Student: The target is the DNA gyrase inhibitor of Pectobacterium carotovorum subsp. carotovorum: MSIRIELAESMEVLSLRVVGPYYEKIPQGFDEILSWAREHHLSIDKSLAFYWDDPSKVEADELRADVAITCKEMPSTLPEDVGIRREVIPGGLYAVTHTIVENGDFAKAWDDFYKAINAQGYCPAGDICYESYLCDGSNGKWDIEIWQSVEAAN

The starting minibinder is: SSRRLNRTRNDTFPLMLMLRFYPELFVRLLEVASVDVLADVYVAARERFGNDADRILAVFERIADEMEAAGPDSYEDDDERLDAALDIVEAFQ

Modelled complex:
Amino acid sequence: MSIRIELAESMEVLSLRVVGPYYEKIPQGFDEILSWAREHHLSIDKSLAFYWDDPSKVEADELRADVAITCKEMPSTLPEDVGIRREVIPGGLYAVTHTIVENGDFAKAWDDFYKAINAQGYCPAGDICYESYLCDGSNGKWDIEIWQSVEAAN
Amino acid sequence: SSRRLNRTRNDTFPLMLMLRFYPELFVRLLEVASVDVLADVYVAARERFGNDADRILAVFERIADEMEAAGPDSYEDDDERLDAALDIVEAFQ
């Protein structure tokens, strides 16, 4: 797997926290934020999923994630009572891969990604890891980027 | 069959994200139906079961089970695969 190490700038997102089993809450969260963006006539650039908890360590009903979008023009105000927030994802050092996931084998893609990070002399640092979806997966292939905050291993 | 649906990205993206978390089921489903068929089936399942993610997942597991058991020779084309899968959705409790 080919990866790059990037000193990234901060990124402004509109995000919606979801809590519960990822298989249920991530799709529901995207249904909500994408419908909201359409109602507000936003031009979406990126669709992102941020994972804040390890499913092997946290009970399914307590798993936290954010569904998020970037927009060409950020709205000046946000409606109350929708849970959608403007947030800034911090800049800094990230490992990144652009990959196509076939047959839904995301676990292999993440495993290969972390192996490549270690092979290049880096390790995960900080809390930020996310998927950026470049297509909707409808052709059986997921064109994505995978991002992890990192530091040099030494 | 005229059971094909017009889809938008917003109609199919949540299905693909759900299956992102169940890669073994996703592989099984792709062995019995195209992504186009599965997307039409997802819309029908959502119309019937709403946001009941457990039932939507369970009906896709049933589809994989029954269409694998029937075998590839049971279907002439994707329209027949769609009809079989939609019949399973309509019968599912």

Tutor: All structures and outcomes here are computed rather than measured, so real binding may differ.

Student: Does P14W with M16F, both in the binder's first helix, improve binding?

Tutor: No, predicted binding gets worse. Both substitutions add aromatic bulk, but neither the start nor this variant has a reliable placement on the target, so contacts can't explain the loss.

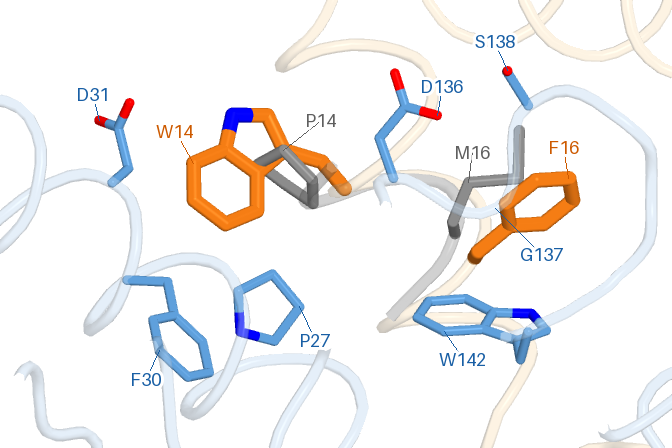
P14W and M16F near target F30, D31 and W142, with old side chains gray, new ones orange and target residues blue. Each close-up shows one of several predicted models, with close polar atoms joined by dashes; a bond that most other predictions lack is treated as absent in the text.

Student: Would you keep or drop R20M in helix 1 with A53R in helix 4?

Tutor: Either way; predicted binding doesn't shift. A positive charge moves between helices and the binding mode remains uncertain. The start stays the incumbent, our best design so far.

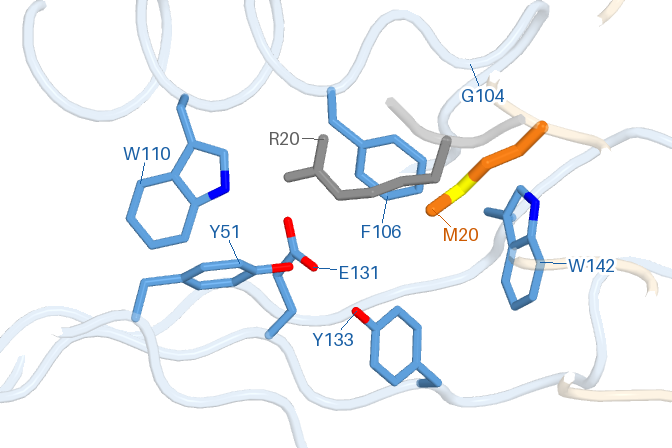
R20M with target Y51, F106, E131, Y133 and W142.

Student: Is the variant with R20Y and, in helix 2, P23R a weaker or stronger partner?

Tutor: Weaker, the prediction suggests. An aromatic ring replaces a charge and a flexible arginine replaces a rigid proline. With no dependable complex, neither can be singled out.

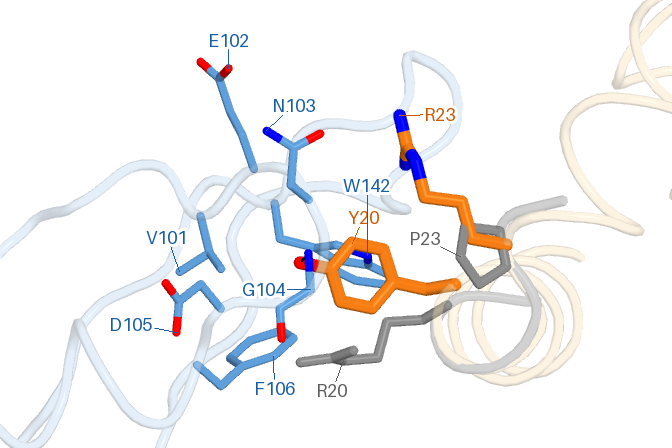
R20Y and P23R near target N103, F106 and W142, with the old binder overlaid on the new pose.

Student: Does M18W, in helix 1, improve binding?

Tutor: No, it's predicted to be roughly neutral. The methionine had no trustworthy placement, while the tryptophan rests against target P27. Aromatic rings often pair well with proline, but this contact brings no clear benefit.

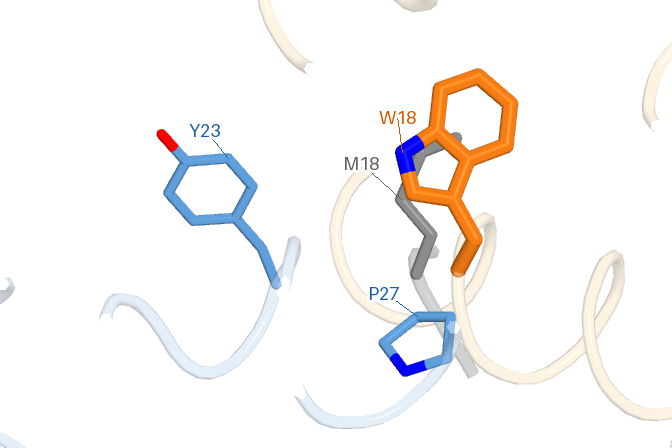
M18W with target Y23 and P27.

Student: Would you keep V27P, in helix 2?

Tutor: It makes little difference to expected binding, so the incumbent stays. Proline can disturb a helix, but the docking is unresolved with either residue.

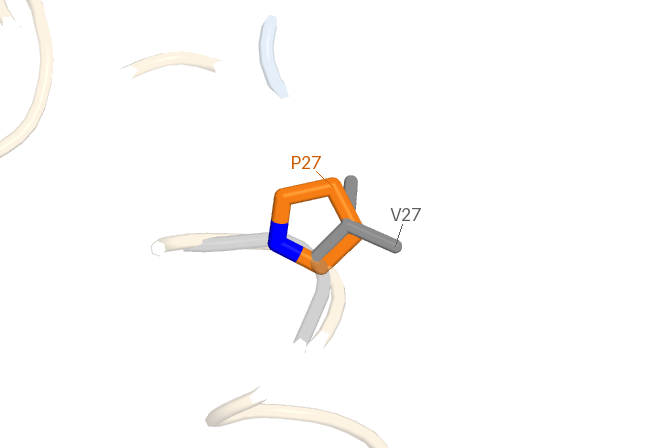
V27P, with the old binder overlaid on the new pose and no target residue near enough to draw.

Student: Is V35I, in helix 3, a weaker or stronger partner?

Tutor: Neither, as modelled. The side chain grows by one carbon and stays branched and hydrophobic, and the binder still has no settled position.

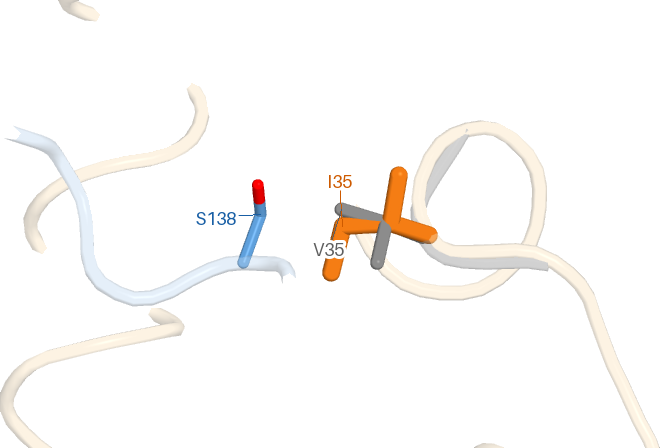
V35I near target S138, with the old binder overlaid on the new pose.

Student: Does M18A improve binding?

Tutor: No, computed binding is worse. There are no reliable contacts to compare, but since tryptophan is tolerated here, the position may need more side chain than alanine offers.

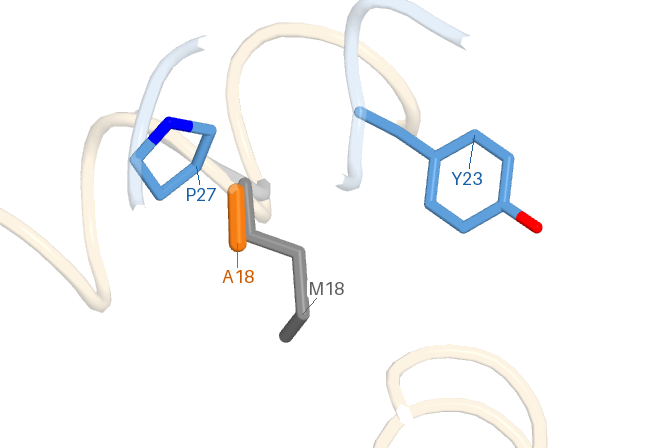
M18A with target Y23 and P27.

Student: Would you keep or drop V35H?

Tutor: Either way; expected binding holds level. A polar ring does no more than isoleucine to define how the proteins meet.

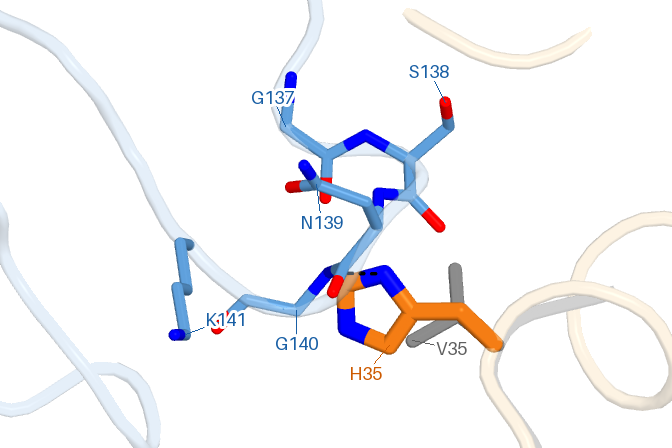
V35H with target G137, S138, N139 and G140.

Student: Does F13Y, in helix 1, make a weaker or stronger partner?

Tutor: Apparently neither, by the prediction. The added hydroxyl leaves the placement in doubt, and the start is still the incumbent.

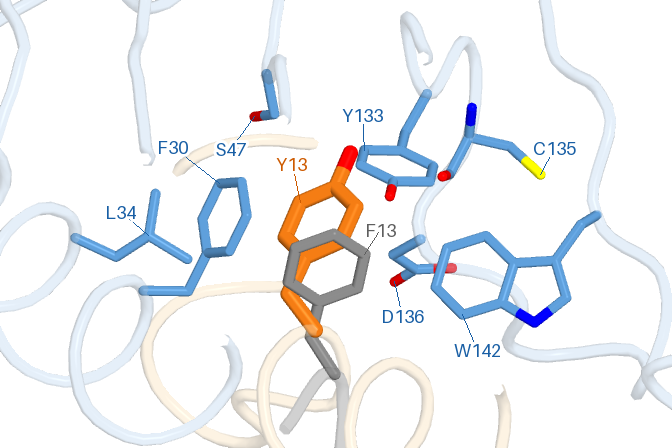
F13Y with target F30, L34, Y133 and D136.

Student: Does L17M, also in helix 1, improve binding?

Tutor: Yes, predicted binding improves greatly. The leucine version had no clear binding mode, whereas binder M17 nestles against target P27, F30, Y133 and W142. Methionine is unbranched and flexible, and its sulfur interacts well with aromatic rings, which may let it fit this patch better. This variant becomes the incumbent.

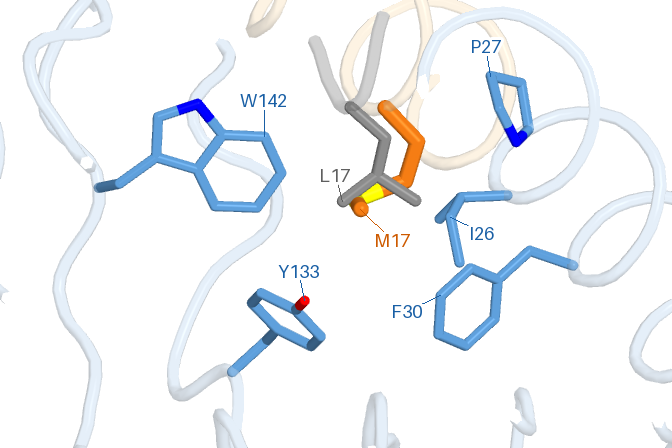
L17M with target P27, F30, Y133 and W142.

Student: Would you keep P14L on top of that?

Tutor: Keep it; modelled binding improves by a large margin. The proline touches target D31, while leucine also reaches P27 and F30. Binder N10 gains contact with target L34, and binder T12 trades a hydrogen bond to target D136 for packing against D136 and S138.

Leucine probably both extends the hydrophobic contact and steadies helix 1. Tryptophan here was paired with M16F and lacked L17M, so that step is no clean comparison. The incumbent now carries L17M and P14L.

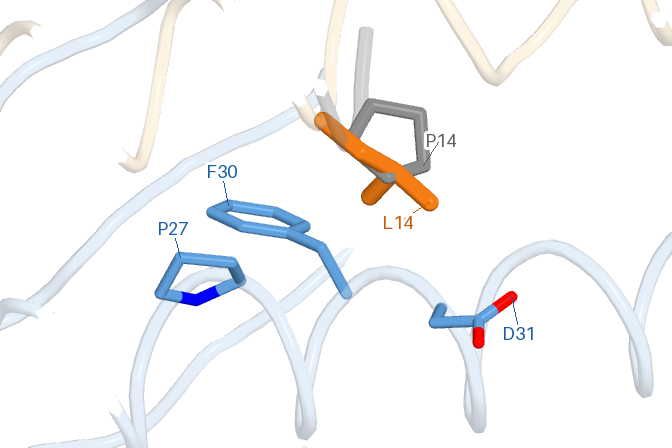
P14L with target P27, F30 and D31.

Student: Is V35F with the loop substitution E76P a weaker or stronger partner?

Tutor: Far weaker, the prediction says. Binder V35 lies against target S138, while phenylalanine meets G137 and G140 instead, and binder T12 loses its packing on that same target loop. Position 76 makes no consistent contact with either residue. The ring may crowd the loop, or the proline may strain the binder; this step can't separate them.

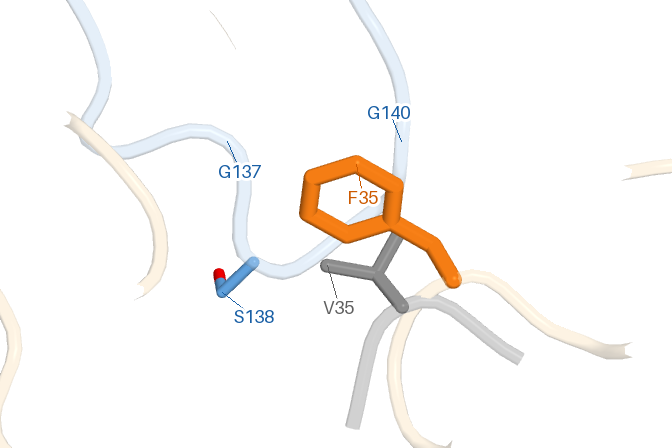
V35F with target G137, S138 and G140.

Student: Does L57V, in helix 4, improve binding?

Tutor: No, it's expected to make binding worse. Leucine reaches target Y23, and the shorter valine has no lasting contact. Binder R20 also loses its packing against target W142, and binder F21 against target Y51. Leucine's reach may help seat the wider interface.

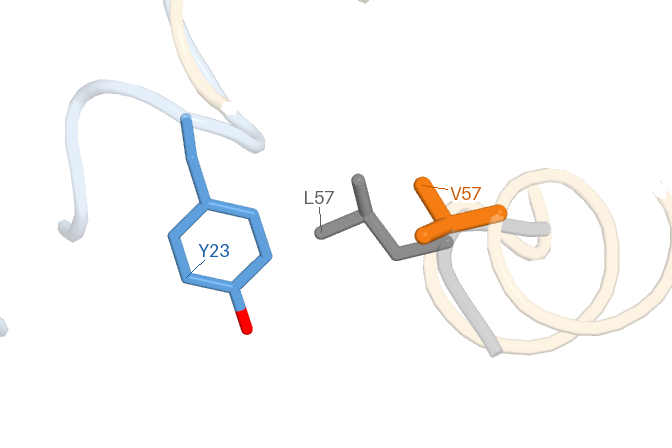
L57V with target Y23.

Student: Would you keep M18H together with L30R, in helix 2?

Tutor: Keep them, though predicted binding improves only slightly. Binder M18 just grazes target Y23 and P27, while histidine sits against P27. Binder L30 brushes target G140, and arginine holds no regular contact. Elsewhere, binder F13 gains target W142 and binder L14 gains target L34, while binder F21 and F26 give up some packing.

A ring against the target proline may help, but tryptophan made that contact in the starting design without benefit, and neither substitution is tested alone. Both join the incumbent.

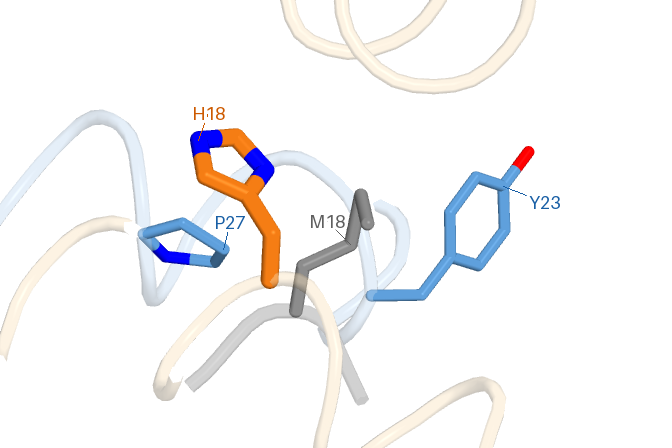
M18H with target Y23 and P27.

Student: Is R9P, in the loop before helix 1, a weaker or stronger partner?

Tutor: Neither, as computed. The arginine has no stable partner, and proline only skims target R38. Binder N51 and D54 gain hydrogen bonds to target D31 and Y23 respectively, while binder Y42 loses its bond to D31 and some packing goes too. These changes may cancel out, and the incumbent stays.

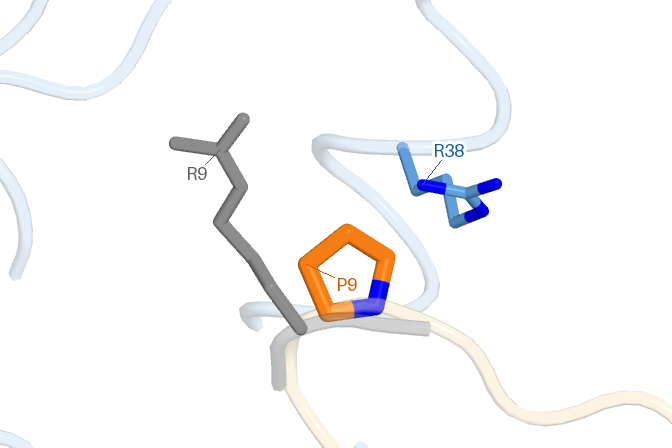
R9P with target R38.

Student: Does P23S with R46K, in helix 3, improve binding?

Tutor: No, the prediction is roughly neutral. Serine keeps the proline's contact with target N103 and adds a hydrogen bond to its backbone. Lysine keeps the arginine's salt bridge to target D31 but not its packing. Other hydrogen bonds come and go, so this looks like an even trade, and it isn't carried forward.

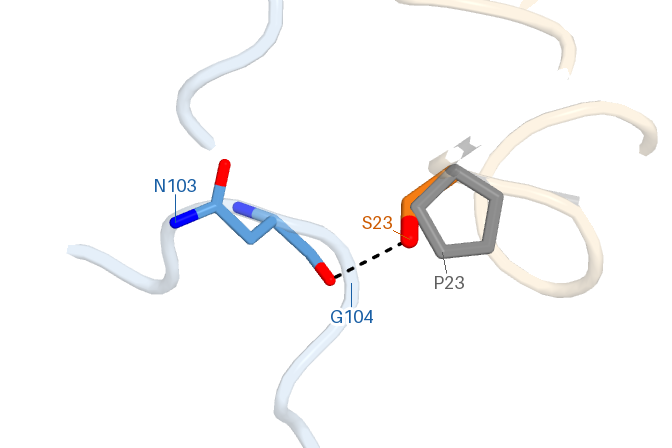
P23S with target N103 and G104.

Student: Would you keep or drop M17P?

Tutor: Drop it; predicted binding suffers badly. Proline still meets target F30 and Y133 but loses the methionine's contacts with P27 and W142. The binder shifts position, and its F13 leaves target F30. Proline is probably too short for the patch and, lacking a backbone amide hydrogen, may also distort helix 1.

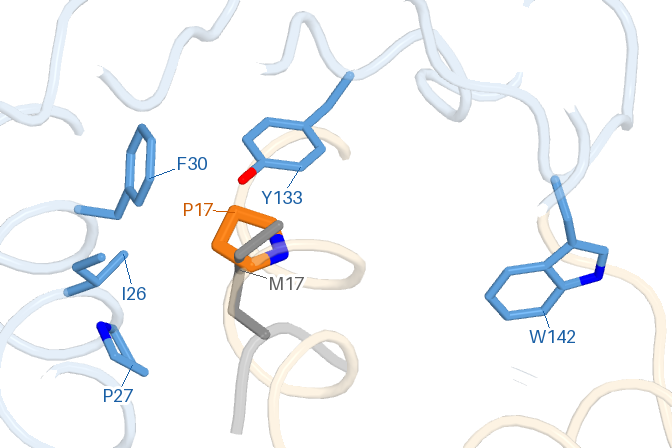
M17P with target P27, F30, Y133 and W142.

Student: Which design comes out best overall?

Tutor: The one carrying P14L, L17M, M18H and L30R. It has a confidently modelled interface and is predicted to bind far better than the start: SSRRLNRTRNDTFLLMMHLRFYPELFVRLREVASVDVLADVYVAARERFGNDADRILAVFERIADEMEAAGPDSYEDDDERLDAALDIVEAFQ

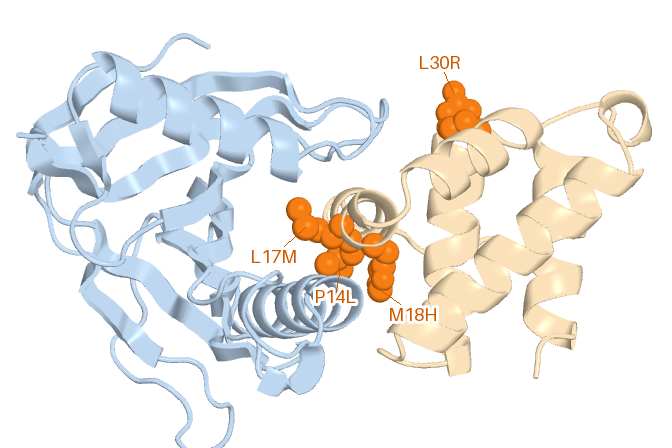
The final complex, with the target pale blue, the binder pale orange and side chains that differ from the start as orange spheres.

Student: So what does this target want from a binder?

Tutor: The predictions favor a helix that lays hydrophobic side chains across target P27, F30, L34, Y133 and W142. The clearest evidence is for flexible methionine at binder position 17 and leucine at 14, each a large gain as a single substitution. Binder F13 and M16 flank them, H18 rests on target P27, and binder F21 extends the surface to target Y22, Y23 and I26.

Polar contacts surround that core in the model. Binder R20 forms a salt bridge with target E131 and hydrogen bonds with Y51 and Y133. Target D31 pairs with a positive charge at binder position 46 and a hydrogen bond from binder Y42. No single substitution isolates their worth.

The predictions argue against proline at 17 and against trimming 18 to alanine or 57 to valine. They also disfavor P14W with M16F, R20Y with P23R, and especially V35F with E76P, although the cause within each pair remains unresolved.